Designing a minibinder against cold shock-like protein CspE

Target, cold shock-like protein CspE: MVYGIVKWFNKDQGWGFITTKDGRDIFVHYSGIVDDEDGFKHIRKGDRVKFKIVKGNKGLQANNVIVVERKDFEK

Starting minibinder: SLQRLKELLQLMPMMSDMAEKSIANFESEIAALEASLGSPENRRRLKEAKRKFRQFMAEFFEEFSEVQNKAEREAQ

Predicted starting complex, target first:
């Protein structure tokens, strides 16, 4: 598992990016997000997440994405 | 490094594919709402759909541009 910050995630389209500590942007699709305790798959800009980097059909992407700390403010 | 460059270059086709699908989704929704103009609710929905499309395009172009710049730096 690696850690990152959600750079952006578009809820209507179900995809976005997570930035790792070493500055890589990792693609995330809605299907790679683990349901929260209420059964929702939502991540937002600024959330701190943990995830696995996996090889998809078109390249590396985030999987098993879990929010570890929610952002309290926008920016 | 060569591995970092390969990762960046592989990301661009994935981004382009997802963006193409997302653009088609937005355009389909907007066209449907434009074909049914006549109710205040549909005019409101159309305005919101266009706002969401502009926001998505801004997010995508910013990300695509940044990945392209990173790939250029890694290629030097």
């Amino acid at each position: 598992m690696v850690y990152g910050i959600v750079k952006w995630f578009n809820k209507d389209q179900g995809w976005g990016f997570i930035t790792t500590k070493d500055g890589r942007d990792i693609f995330v699709h809605y299907s790679g997000i683990v349901d929260d305790e209420d059964g929702f798959k939502h991540i937002r800009k600024g959330d701190r997440v943990k995830f696995k980097i996996v090889k998809g059909n078109k390249g590396l992407q985030a999987n098993n994405v879990i929010v570890v700390e929610r952002k309290d403010f926008e920016k | 490094s060569l591995q970092r460059l390969k990762e960046l270059l592989q990301l661009m086709p994935m981004m382009s594919d997802m963006a193409e699908k997302s653009i088609a989704n937005f355009e389909s929704e907007i066209a449907a709402l434009e074909a049914s103009l006549g109710s205040p609710e549909n005019r409101r929905r159309l305005k919101e759909a266009k706002r969401k499309f502009r926001q998505f395009m801004a997010e995508f172009f910013e990300e695509f541009s940044e990945v392209q710049n990173k790939a250029e730096r890694e290629a030097q």

Every structure and every effect on binding described here was computed, not measured.

Trial 1. The first mutation was L11F, in the binder's first helix, where leucine rested against the target's F17. It was predicted to weaken binding greatly, and the starting design remained the current lead. The variant could not be placed reliably on the target. Perhaps a rigid ring was too bulky for the space that leucine filled.

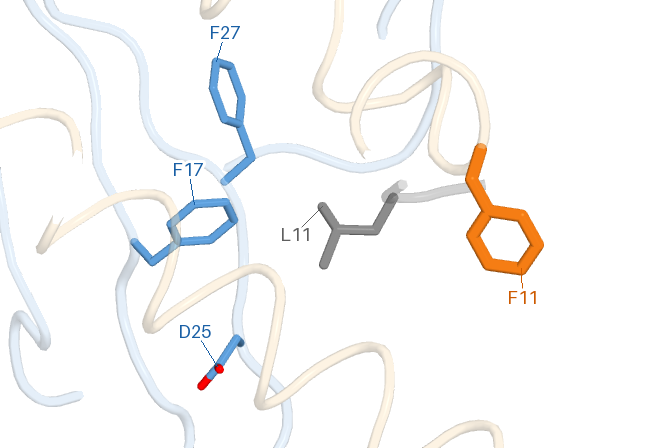
L11F laid onto the earlier design's pose near target F17, D25 and F27, with the old side chain gray, the new one orange and the target's residues blue. Each close-up shows one of several predicted models, with close polar atoms joined by dashes; the text follows the consensus of the predictions, so the two can differ.

Trial 2. M14, also in the first helix, lay against the target's F27, K58 and G59. Its replacement in M14Q came out far behind in the prediction, with no dependable binding position. Glutamine is about as long as methionine, so the likely trouble was a polar amide on a surface suited to a nonpolar side chain.

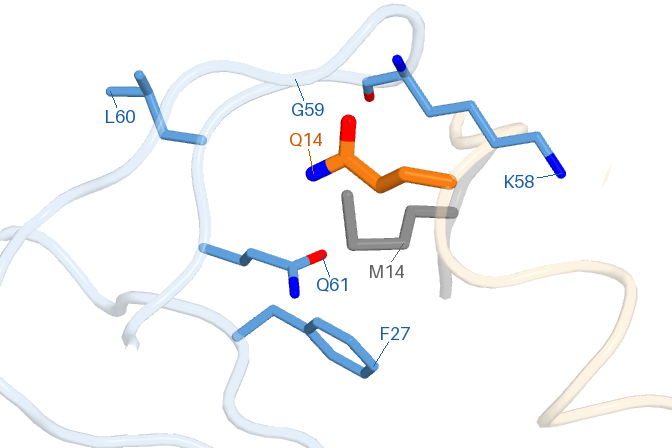
M14Q with target F27, K58, G59, L60 and Q61.

Trial 3. Next came M15F, at a methionine that touched the target's F17. Predicted binding fell sharply, and the arrangement of the complex became uncertain. Both residues are hydrophobic, which suggested a problem of shape: methionine can bend around an aromatic neighbor in ways that phenylalanine cannot.

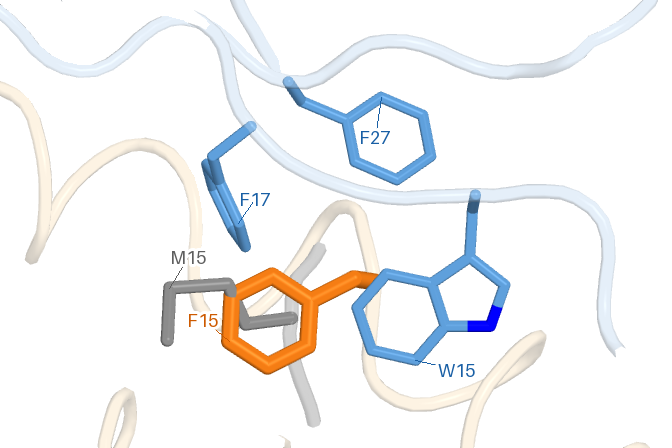
M15F with target W15, F17 and F27.

Trial 4. F26Y added a hydroxyl to a first-helix ring that leaned on Q13, in a target loop. This was predicted to strengthen binding greatly, and the variant became the current lead. Tyrosine kept the Q13 contact while also packing against and hydrogen bonding to the target's D12. Elsewhere, binder R4 gained a hydrogen bond to the backbone of target D22, binder M15 reached target W15, and binder L11 traded target F17 for F27. The new bond to the loop may have helped seat the whole helix.

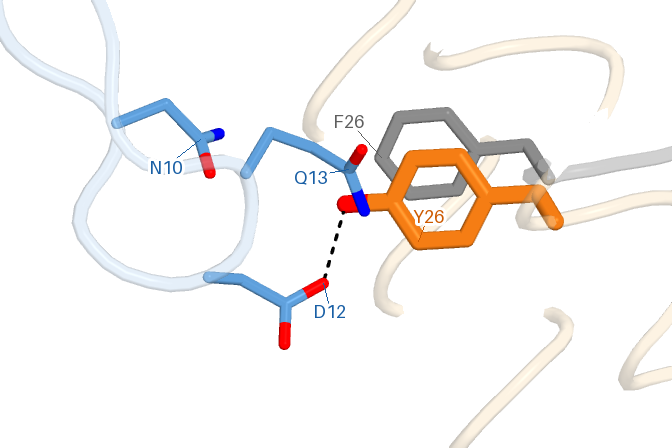
F26Y with target N10, D12 and Q13.

Trial 5. In the binder's second helix, E63 formed a salt bridge with the target's K7 and lay across its W8 and F17. E63G came out far behind the current lead in the prediction, and no trustworthy pose emerged. Glycine left no side chain to cover the aromatic rings, and its flexibility may also have loosened the helix.

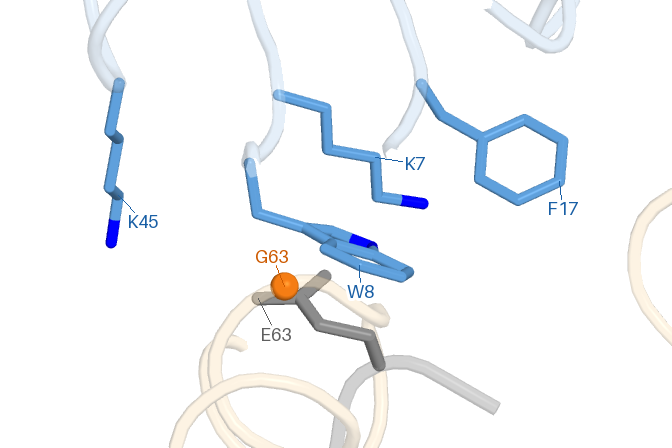
E63G with target K7, W8, F17 and K45.

Trial 6. L8M changed a first-helix leucine that only grazed the target's D25. The prediction put it far behind. Methionine made no lasting target contact, and other packing disappeared: binder L11 on target F27, binder M15 on target W15, and binder V67 on target F17. The leucine may have supported those residues indirectly, since its own faint contact hardly explained the loss.

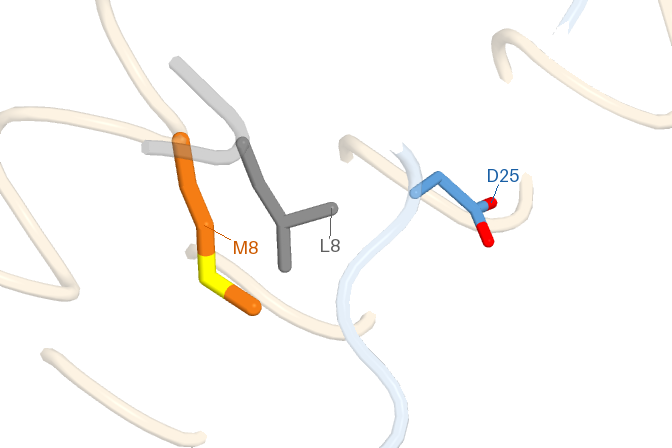
L8M with target D25.

Trial 7. E63D shortened the binder glutamate that met the target's K7, W8 and F17, while keeping its charge. Binding was predicted to weaken greatly, and the variant had no well-defined place on the target. Negative charge alone was evidently not enough. Aspartate probably lacked the reach to lie over the rings, and it is also a poorer helix former.

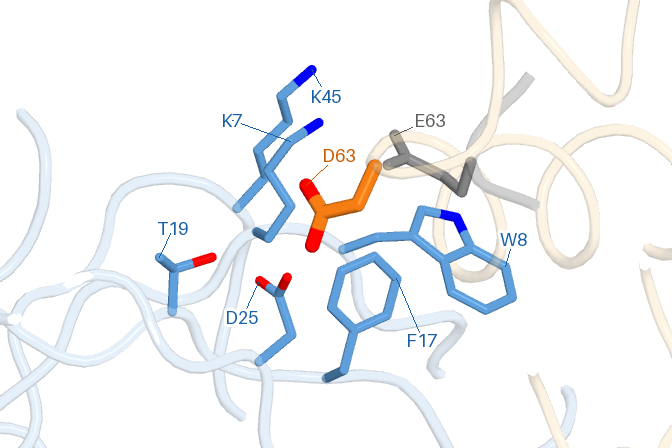
E63D laid onto the earlier design's pose, with target K7, W8, F17, T19, D25 and K45.

Trial 8. E7R reversed a charge in the first helix, where glutamate paired with the target's R24 and touched its L60. This one came out behind in the prediction. Arginine still lay against R24, but the salt bridge and the L60 contact were gone. Among other rearrangements, binder R4 lost its bond to the backbone of target D22. Replacing an attraction with a pair of positive side chains was the likely cost.

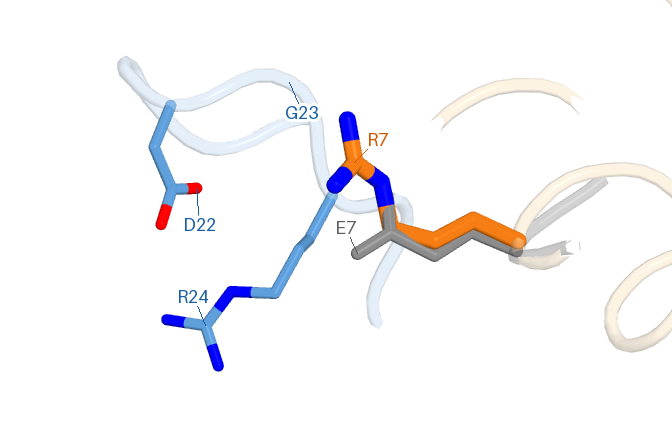
E7R, with the old binder laid onto the new pose, near target D22, G23 and R24.

Trial 9. In the second helix, E59 both packed against and hydrogen bonded to the target's W8. For E59R, the prediction was much weaker binding. Arginine kept the packing, lost the hydrogen bond and brought its positive charge close to the target's K45. Binder L11 and M15 also lost some of their contacts. The missing bond and the repulsion could both have contributed.

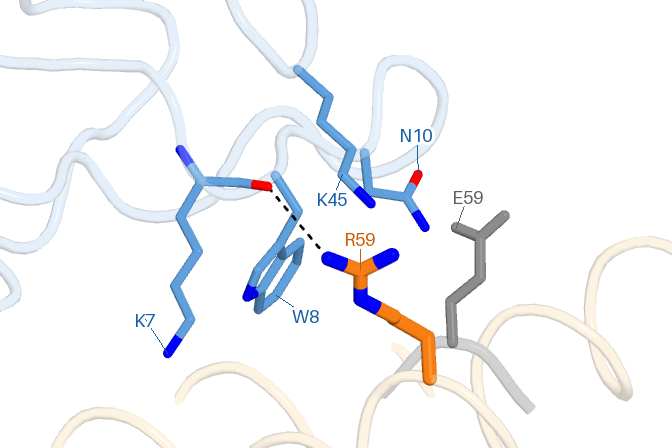
E59R with target K7, W8, N10 and K45.

Trial 10. F56Y added a hydroxyl to a second-helix ring nestled among the target's W8, Q13 and W15. It finished far behind in the prediction, without a reliable docking position. The same chemical change had helped at binder position 26, where the hydroxyl found a partner. Here it may have been crowded, or buried with nothing to bond to.

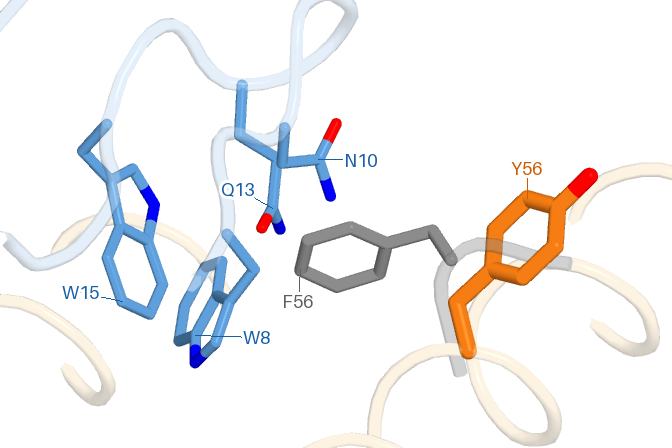
F56Y with target W8, N10, Q13 and W15.

Trial 11. E63K put a positive charge in place of the binder glutamate that bridged to the target's K7 and covered its W8 and F17. It came out ahead in the prediction and became the current lead, joining F26Y. Lysine kept the packing on both rings, although it sat near the like charges of target K7 and K45, and binder E66 lost its own salt bridge to K7. Farther away, binder R4 gained a salt bridge with target D22 and packed against target R24, while binder L8 settled onto target D25. Those distant contacts may have supplied the gain, which the local charges did not explain. Taken with glycine and aspartate, lysine suggested that length mattered more here than charge.

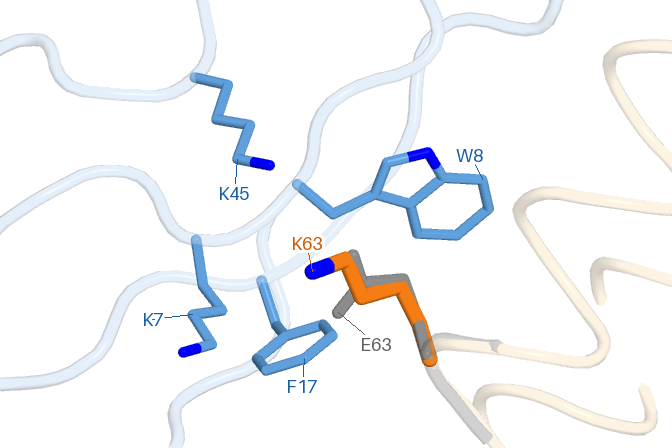
E63K with target K7, W8, F17 and K45.

Trial 12. S22D altered a first-helix serine that hydrogen bonded to the target's Q13 and W15 and also packed against Q13. A large loss of binding was predicted. The binder adopted a different pose, in which the aspartate had no stable contact with the target. A larger, charged group probably could not fit where the small hydroxyl had made its bonds.

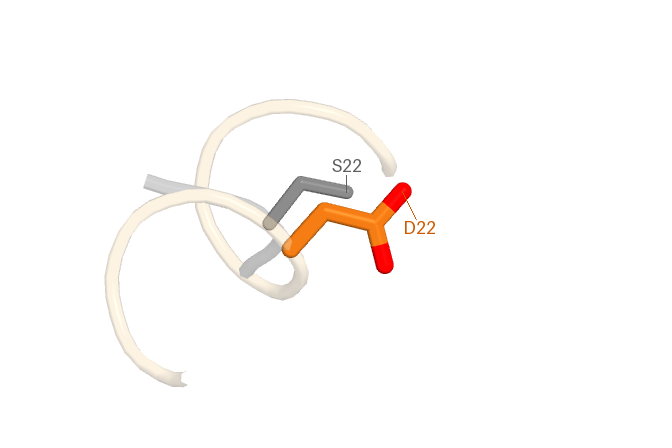
S22D, with the old binder laid onto the new pose and no target residue close enough to draw.

Trial 13. S65A changed a second-helix serine that had no persistent contact with the target. It came out about level in the prediction, so the current lead stayed as it was. Alanine made no steady contact either, as might be expected for a small change away from the interface.

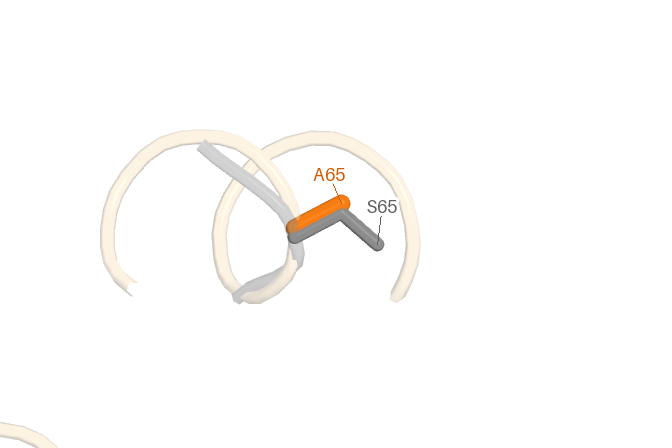
S65A, with no target residue close enough to draw.

Trial 14. K52, in the second helix, formed a salt bridge with the target's D12. K52L was predicted to weaken binding considerably. Leucine did not engage the target, the pose shifted, and the distant binder R4 lost its hold on target D22 and R24. The salt bridge had probably helped fix the binder's orientation, something an uncharged side chain could not do.

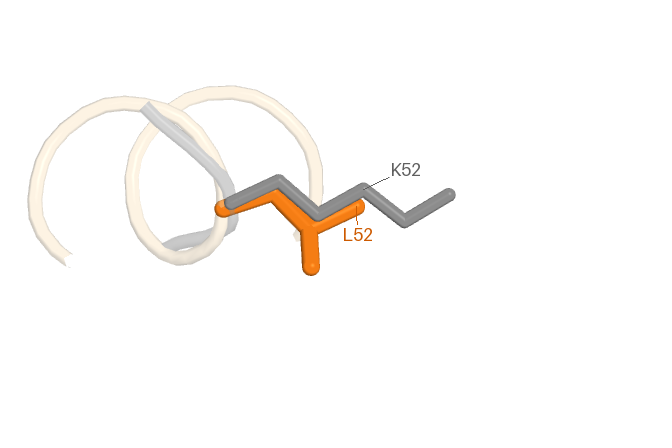
K52L, with the old binder laid onto the new pose and no target residue close enough to draw.

Trial 15. Y26F removed the hydroxyl from the binder tyrosine that bonded to the target's D12 and packed against D12 and Q13. The reversal fell far behind in the prediction. Phenylalanine touched only Q13, and although binder K52 now packed against D12, binder R4 and L8 lost contacts. Together with trial 4, this supported the idea that the hydroxyl's bond to D12 steadied the wider interface.

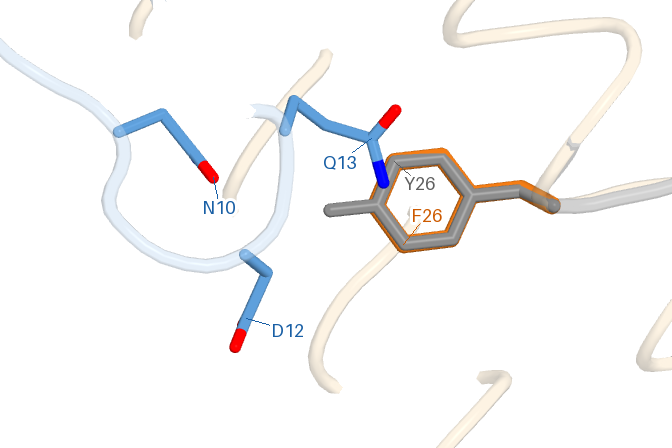
Y26F with target N10, D12 and Q13.

Trial 16. P13S replaced a proline within the binder's first helix that made no regular contact with the target. It was predicted to strengthen binding and became the current lead, with F26Y/E63K retained. Serine also stayed clear of the target, but binder L11 regained target F17, while binder K70 lost a hydrogen bond to the backbone of target G23. Proline interrupts a helix's backbone hydrogen bonds, so removing it may have let the neighboring side chains sit better.

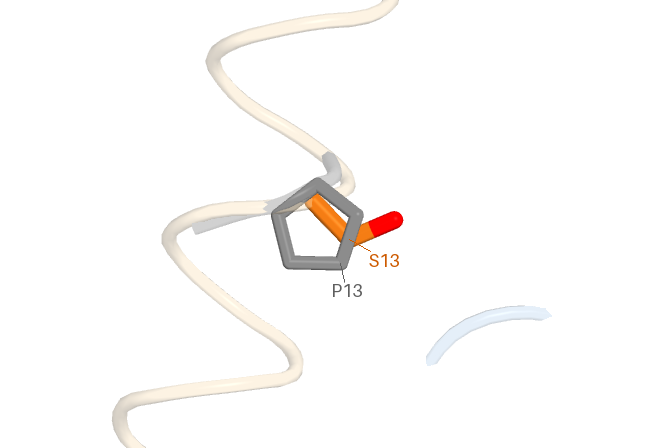
P13S, with no target residue close enough to draw.

Trial 17. K63E restored glutamate where the binder's lysine covered the target's W8 and F17, close to its K7 and K45. Predicted binding was essentially unchanged, and the current lead kept its lysine. Glutamate preserved the ring packing and recovered the salt bridge to K7, while binder R4 moved away from target R24. In this background either long side chain served, which argued against any general preference for positive charge here.

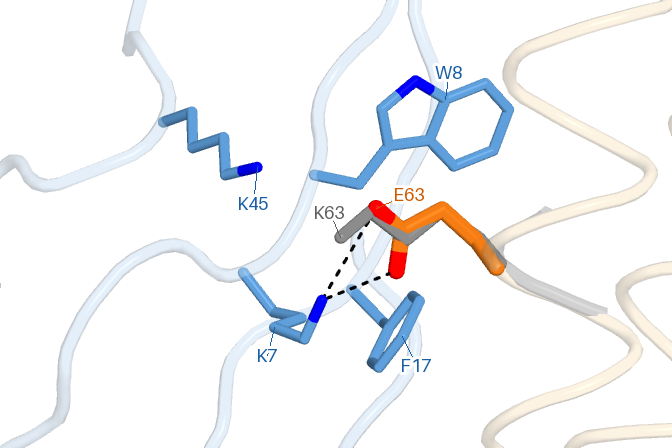
K63E with target K7, W8, F17 and K45.

The best design overall was the lead from trial 16, carrying P13S/F26Y/E63K. It came out far ahead of the starting design in the prediction, and its interface was modelled with confidence.

Final minibinder: SLQRLKELLQLMSMMSDMAEKSIANYESEIAALEASLGSPENRRRLKEAKRKFRQFMAEFFEKFSEVQNKAEREAQ

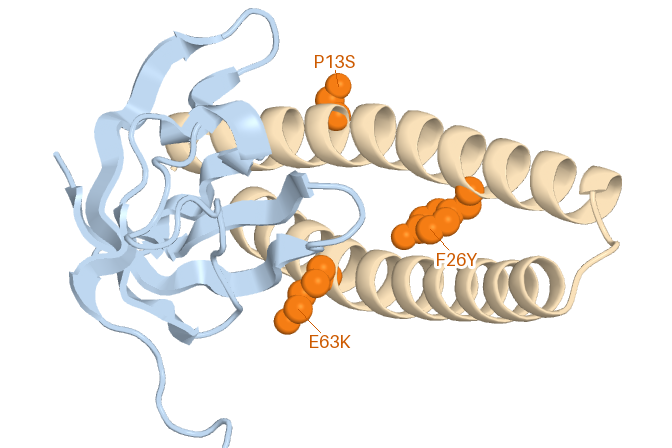
The whole final complex, with the target pale blue, the binder pale orange and the side chains that differ from the start shown as orange spheres.

So what did CspE want from a binder? The predictions favored close-fitting cover for the aromatic residues on its strands, W8, W15, F17 and F27. The binder supplied this with L11, M14, M15 and F56, alongside the untested M18, F60 and V67. Leucine or methionine was preferred to a ring at 11 and 15, and nonpolar side chains to more polar ones at 14 and 56. Binder position 63 did best with a long side chain, lysine or glutamate, that could lie over target W8 and F17.

Around that core, the predictions favored specific polar partners. The target's D12 was best served by a tyrosine at binder position 26 and a lysine at 52, and its Q13 and W15 by a small serine at 22. Glutamates at binder positions 7 and 59 suited target R24 and W8, respectively. Away from the closest contacts, leucine was preferred to methionine at binder position 8, and serine to proline at 13. The changes to avoid, on this computed evidence, were added bulk or polarity in the aromatic contact area, a short side chain at 63, arginine at 7 or 59, and anything that broke the bonds to the target's D12 and Q13.